A strand along a protein's surface poses a mixed chemical problem: its backbone offers hydrogen bonds, while its side chains alternate between faces and can be greasy, polar or charged. The site here, on a Cupin 2 conserved barrel domain-containing protein from Aureobasidium, was built largely of strands, and the binder was a nanobody. Every structure and binding outcome below was computed, not measured.

Target: MAPKSRKEAEAEVRGWGFSHVFTWTDRPNAHYPPHTHAGVTTHLVLKGSLTLTYPDDPDPRKEQCHVGDRFDVDANKCHEVWIGPEGCTYVIGE

Starting nanobody: DVQLVESGGGLVQPGGSLRLSCAYSGSTSGIQYVDWYRQAPGKERELVAGISVLGYSYADSTNYADSVKGRFTISRDSAKNTVYLQMNSLKPEDTAVYYCNAAKLIDLELYDYWGQGTQVTVSS

This is the structural model for those sequences.
């Protein structure tokens, strides 16, 4: 089976119910300090990897996301992200 | 294909200011980053400043080489497809050819496009 294309992945995220869908690539080792977004966001990893944490959770854990992984961030949920050494390409829905 | 045209270079005295422009055109959908590099004679090309050219909800981010922090400011005008480098308090060490680079996402990969460069000379 051929790998999921960017077009197929964006369509899948739209099918999940997100009206604003786009693909983004972060450069290797980029760091997003703890921050929030006003609305729910979804992320579907297409290439590379990232590490996610929720620093305001009791006993916060780091979660690794690789190709094919999805993570959603609730509205106003504080999160922090580290982009892997090869960068990360992912579809964002919001 | 993406075309990049730098302008605004010239000769200036130490302590002076210049504003460089990088106008990008062509197939510009998918450009995510626009960076300024410079290359002095006998030296490697080095990153000077960069800006992310953002998608919807995410704020632009900027970054600077240590040697220019506090003196140079990168900014963009999305309506004109142009990125600026405001260079203040110029020093002889800033003498170089300044190049604009755009990184465009095609499918899943970033591809770099380069301008031809503009000369900046800081000399008394």
């Amino acid at each position: 089976m051929a790998p999921k294309s960017r077009k197929e992945a964006e369509a899948e995220v739209r099918g999940w119910g997100f009206s604003h869908v786009f693909t983004w690539t972060d450069r290797p080792n980029a760091h997003y300090p703890p921050h929030t977004h006003a609305g729910v966001t979804t992320h579907l990893v297409l290439k590379g990897s990232l590490t996610l944490t929720y620093p305001d959770d009791p006993d916060p854990r780091k979660e690794q996301c690789h190709v094919g992984d999805r993570f959603d961030v609730d509205a106003n949920k504080c999160h922090e992200v580290w982009i892997g050494p090869e960068g990360c390409t992912y579809v964002i829905g919001e | 294909d993406v075309q990049l045209v730098e302008s605004g270079g010239g000769l200036v005295q130490p302590g002076g200011s210049l504003r460089l422009s990088c106008a990008y055109s062509g197939s510009t959908s998918g450009i995510q980053y626009v960076d300024w590099y410079r290359q002095a004679p006998g030296k490697e090309r080095e990153l000077v400043a960069g800006i992310s050219v953002l998608g919807y909800s995410y704020a632009d981010s900027t970054n600077y080489a240590d040697s220019v922090k506090g003196r140079f400011t990168i900014s963009r005008d999305s309506a004109k497809n142009t990125v600026y480098l405001q260079m203040n308090s110029l020093k002889p060490e800033d003498t170089a050819v300044y190049y604009c680079n755009a990184a465009k996402l095609i499918d899943l990969e970033l591809y770099d496009y380069w301008g031809q460069g503009t000369q900046v000379t800081v000399s008394s």

Residues are numbered sequentially along each chain, without an antibody numbering scheme. Initially, the nanobody's CDR1 loop met the target's W24, T25 and R27, CDR2 reached from W24 to H37 and E94, and CDR3 lay against T23, T25, L46, K47 and T89. Each step swapped nanobody residues in the best design so far, called the reference.

The S57R + D107E + L108V variant was predicted to bind about as tightly as the starting reference, which stayed in place. In CDR2, arginine turned a hydrogen bond to the target's E94 into a salt bridge. In CDR3, E107 only grazed the target, while valine kept leucine's contacts with L46 and T89.

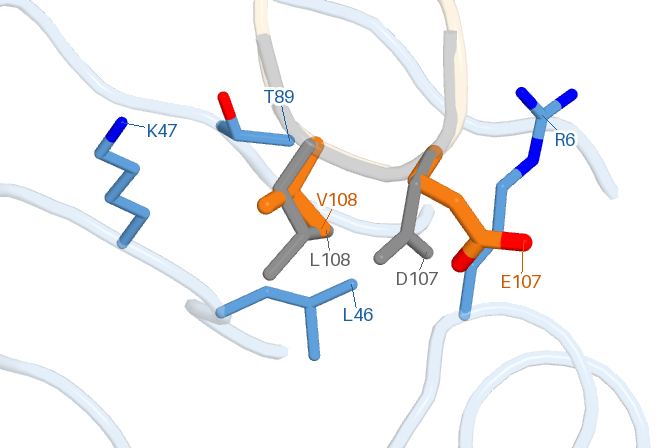
L108V and D107E near the target's R6, L46, K47 and T89, with old side chains gray, new ones orange and target residues blue. Only one of the repeated predictions is pictured each time, with dashes for its possible hydrogen bonds; the discussion ignores those that don't recur across predictions.

Carrying S52I + L54A + E109D, the binder formed a stronger modeled interaction and became the reference. In CDR2, isoleucine replaced serine against the target's W24, while alanine largely withdrew from that ring. In CDR3, the shorter aspartate kept the salt bridge to the target's K47. A greasier neighbor plausibly suited tryptophan, but no swap could be credited alone.

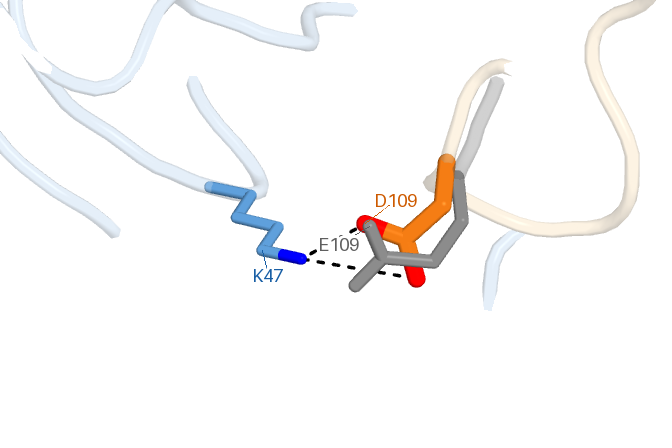
E109D beside the target's K47.

Predicted binding with L108V alone held, leaving the reference unchanged. Valine still rested against the target's L46 and T89 and kept the hydrogen bond to T89. That bond came from the binder's backbone, which may explain the tolerance for a shorter side chain.

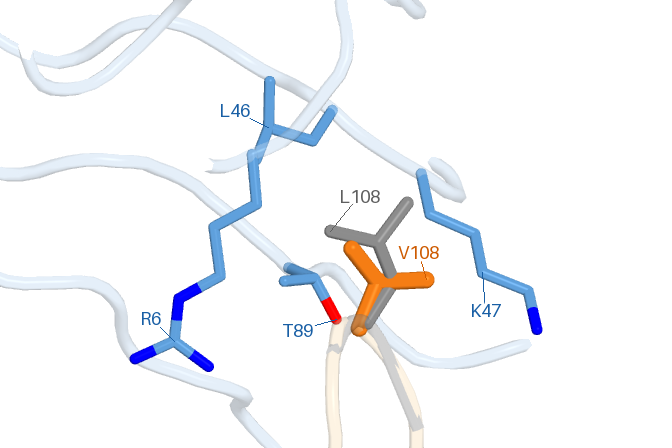
L108V among the target's R6, L46, K47 and T89.

The S29D variant was also expected to bind about as tightly as the reference, and was not kept. Neither residue at this CDR1 position made lasting contact with the target, so the new charge had no evident partner.

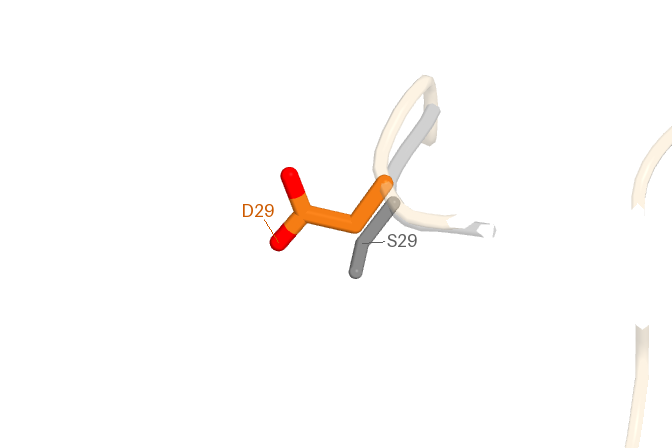
S29D, with no target residue close enough to draw.

With D35S, the computed interaction was weaker than the reference's. Serine gave up the CDR1 aspartate's salt bridge to the target's R27. The binder's D112 paired with that arginine instead, but apparently could not make up the loss.

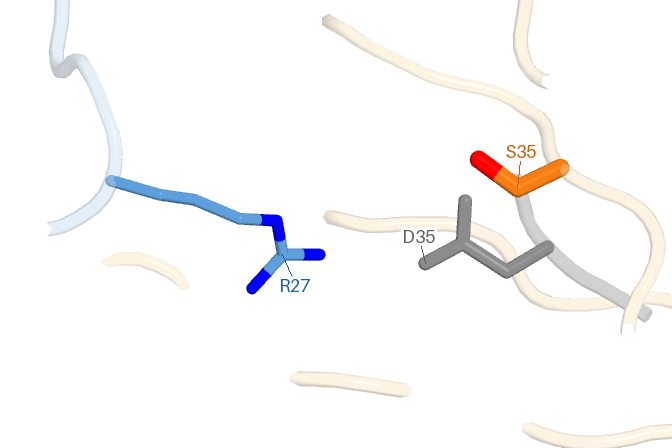
D35S beside the target's R27.

Predicted binding with D35E + I52M + Y56Q worsened. Glutamate preserved the bridge to the target's R27, methionine reached its Y32 as well as W24, and glutamine hydrogen-bonded to its H20, which the CDR2 tyrosine had only brushed. These contacts looked reasonable and did not explain the decline.

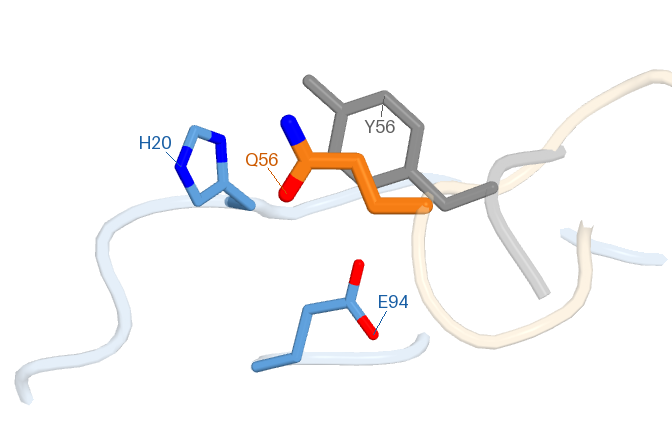
Y56Q near the target's H20 and E94.

The Y33E + G55Y + D109W variant was predicted to bind less tightly than the reference. In CDR1, Y33 had hydrogen-bonded to the target's T25 backbone and leaned on R27; glutamate did neither, and the binder's D35 lost its salt bridge too. Tryptophan traded the charge pairing with the target's K47 for packing. New contacts from Y55 to the target's F22, T23 and W24 evidently did not offset the changes.

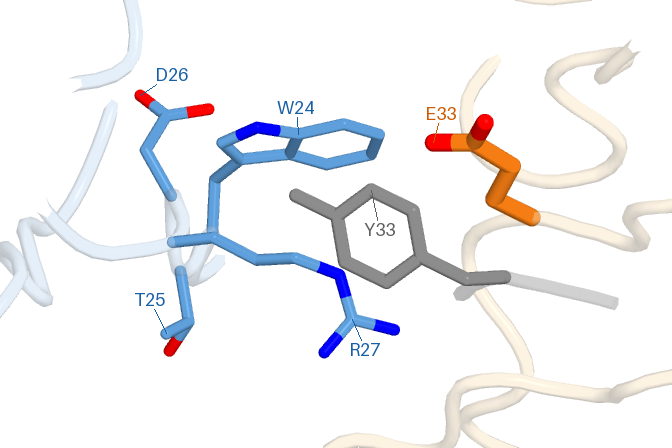
Y33E near the target's W24, T25, D26 and R27.

Carrying Y56I, the binder formed a weaker modeled interaction. Tyrosine had only skimmed the target's H20 and E94, and isoleucine made no persistent contact at all. The ring's reach or its hydroxyl may have mattered more than those light contacts suggested.

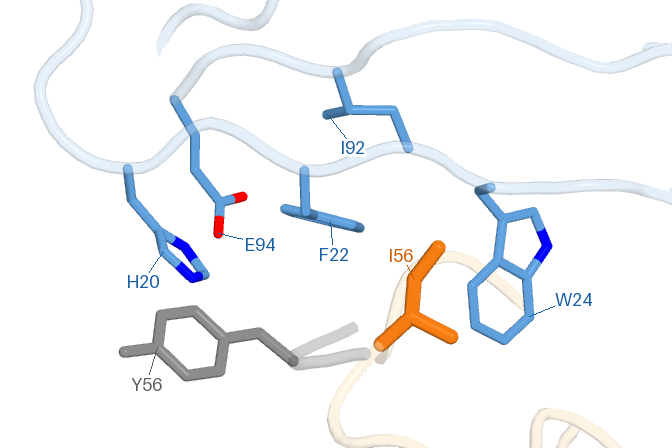
Y56I near the target's H20, F22, W24, I92 and E94.

Predicted binding with Y33R + L105M + L110T worsened sharply. Arginine lost the tyrosine's hold on the target's T25 and R27, perhaps partly through repulsion from R27. In CDR3, methionine extended the leucine's contacts from T23 and W24 to T25, while threonine retained only a faint touch on T25. The damage could not be assigned to one swap.

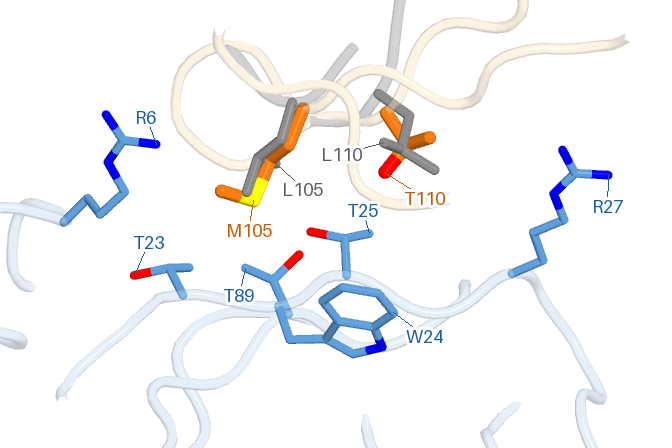
L105M and L110T near the target's T23, W24, T25 and R27.

The S57R variant was expected to bind about as tightly as the reference, so serine stayed. This time arginine hydrogen-bonded to the target's H37 and H43 instead of pairing with E94. It had found different partners in different backgrounds, with no clear benefit in either.

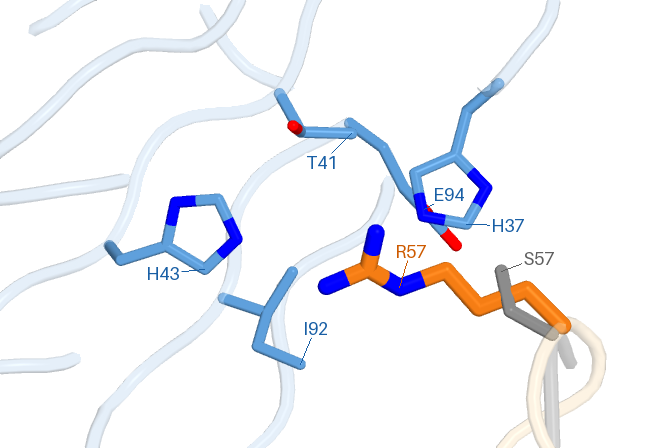
S57R near the target's H37, H43 and E94.

With Q32F, the computed interaction was far weaker. The CDR1 glutamine had lain against the target's W24 and hydrogen-bonded to its T25 backbone. Phenylalanine touched both residues but could not make that bond. The binder shifted, and its Y33 lost its own bond to T25, suggesting that glutamine helped align the loop with the strand.

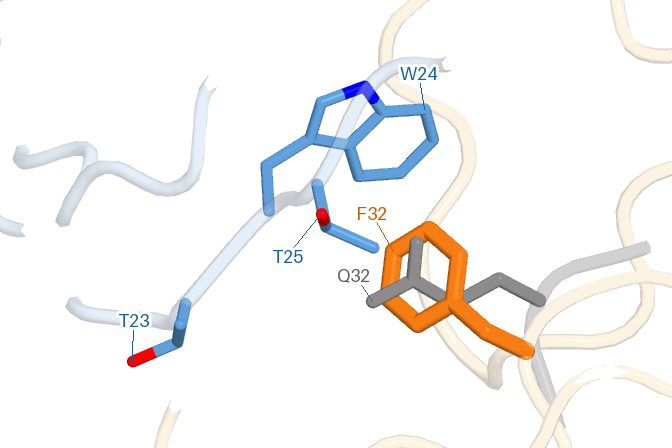
Q32F beside the target's T23, W24 and T25.

Predicted binding with Y33L + Y56E + L110K fell steeply. The swaps removed the tyrosine that bonded to the target's T25, put an acid near its E94, and replaced a leucine against T25 with a charge. No reliable bound arrangement emerged, so the new contacts could not be read.

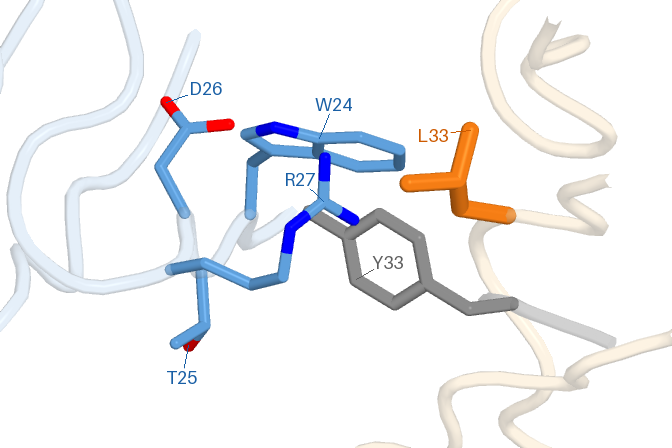
Y33L near the target's W24, T25, D26 and R27.

The D35E variant was predicted to bind less tightly than the reference. The salt bridge to the target's R27 survived, and the binder's D112 joined in. Since serine had also fared worse, this position seemed to need both the charge and aspartate's shorter reach.

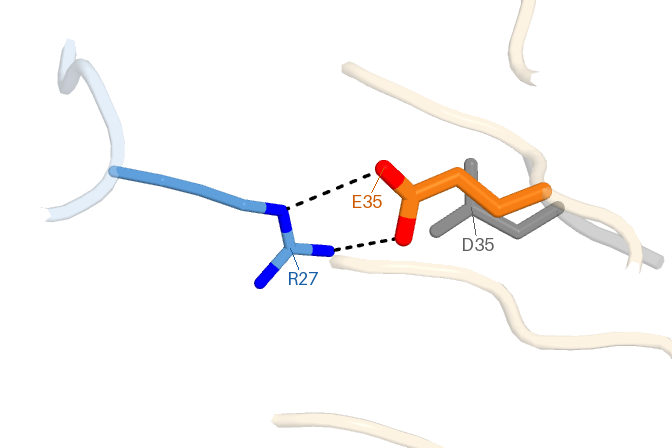
D35E beside the target's R27.

Carrying L110V, the binder formed a far weaker modeled interaction. Valine still touched the target's T25, but the binder's Y33 lost its hydrogen bond there and its L108 lost its packing against T89. Leucine's length and shape may have helped seat both CDR1 and CDR3.

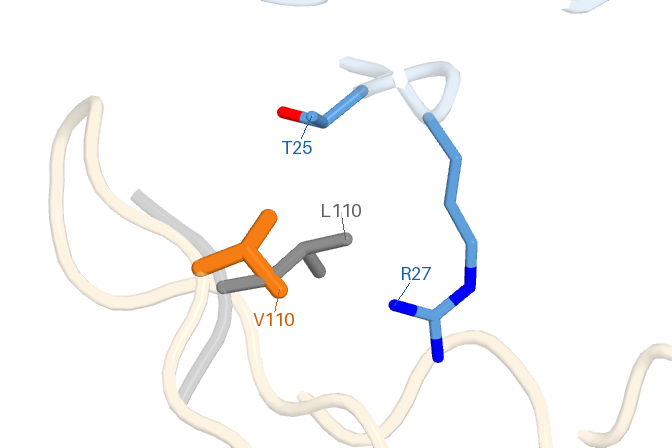
L110V near the target's T25 and R27.

Predicted binding with I52W worsened greatly. Isoleucine had nestled against the target's W24, whereas tryptophan yielded no trustworthy model of the complex. The large ring may simply have lacked room.

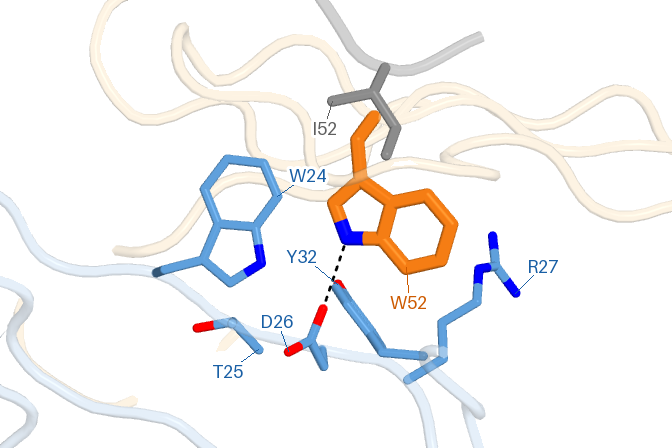
I52W near the target's W24, T25, D26, R27 and Y32.

The L108I variant was expected to bind about as tightly as the reference, and leucine stayed. Isoleucine preserved the contacts with the target's L46 and T89, backbone bond included, and added one with R6. Like valine, it suggested that this spot accepted various branched, nonpolar side chains.

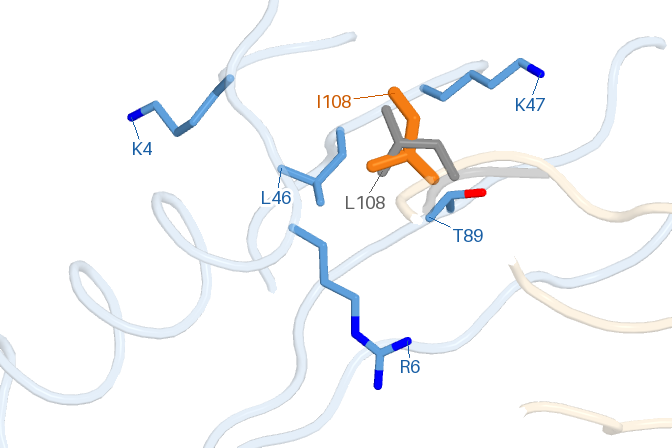
L108I among the target's R6, L46, K47 and T89.

With G55E, the computed interaction was stronger, and this design became the reference. Glycine had lightly touched the target's F22 and W24, yet glutamate made no sustained contact. Instead, its neighbor Y56 settled against the target's W24 and Y32 and hydrogen-bonded to the latter. The gain was probably indirect, perhaps because replacing flexible glycine reshaped CDR2.

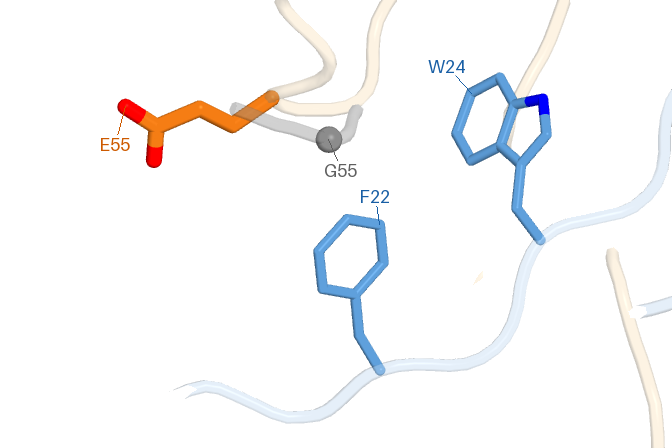
G55E near the target's F22 and W24.

Predicted binding with I52L + A54Y + N101Q dropped far below the new reference. Leucine and tyrosine both maintained contact with the target's W24, and glutamine in CDR3, like asparagine, only brushed R27. However, the binder's Y56 and A59 came away from the target's Y32. Crowding in CDR2 was a possible cause, though no swap was tested alone.

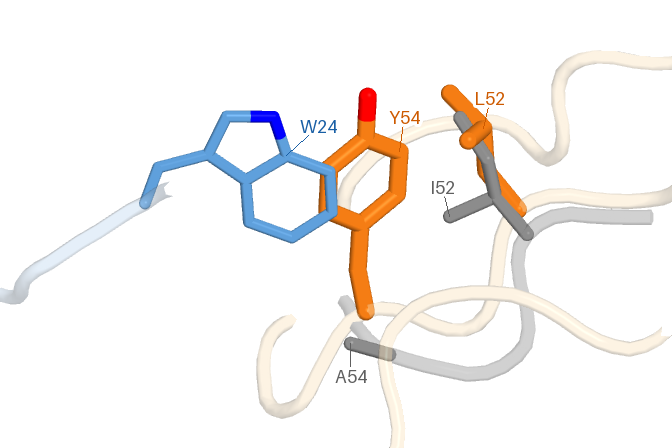
A54Y and I52L beside the target's W24.

The best design overall carried S52I + L54A + G55E + E109D. It had a confidently modeled interface and was predicted to bind far more tightly than the starting nanobody.

Final nanobody: DVQLVESGGGLVQPGGSLRLSCAYSGSTSGIQYVDWYRQAPGKERELVAGIIVAEYSYADSTNYADSVKGRFTISRDSAKNTVYLQMNSLKPEDTAVYYCNAAKLIDLDLYDYWGQGTQVTVSS

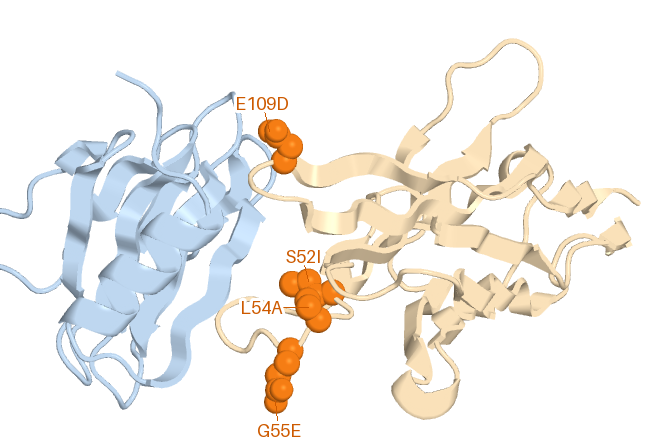
The final complex, with the target pale blue, the binder pale orange and side chains that differ from the start as orange spheres.

For this target, the predictions favored a binder anchored on the stretch from W24 to R27. The binder's Q32 and Y33 supplied hydrogen bonds to the target's T25 backbone, supported by a full-length leucine at 110. A short acid at binder position 35 suited R27, and the best design met K47 with another at 109. Around the target's W24, the favored combination was isoleucine at 52 and alanine at 54, with glutamate at 55 and a tyrosine at 56 that reached the target's F22, Y32 and Y90. The binder's Y58 covered H37, T41 and E94, and its L105 met T23. At 108, leucine, isoleucine and valine all served against the target's L46 and T89.

The predictions argued against removing the hydrogen-bonding side chains facing T25, shortening the binder's L110, changing its D35 or putting tryptophan at 52. Every variant that replaced Y33 or Y56 also fared worse, though mostly alongside other swaps. New contacts alone were a poor guide, and a swap was better judged by also checking what happened to its neighbors.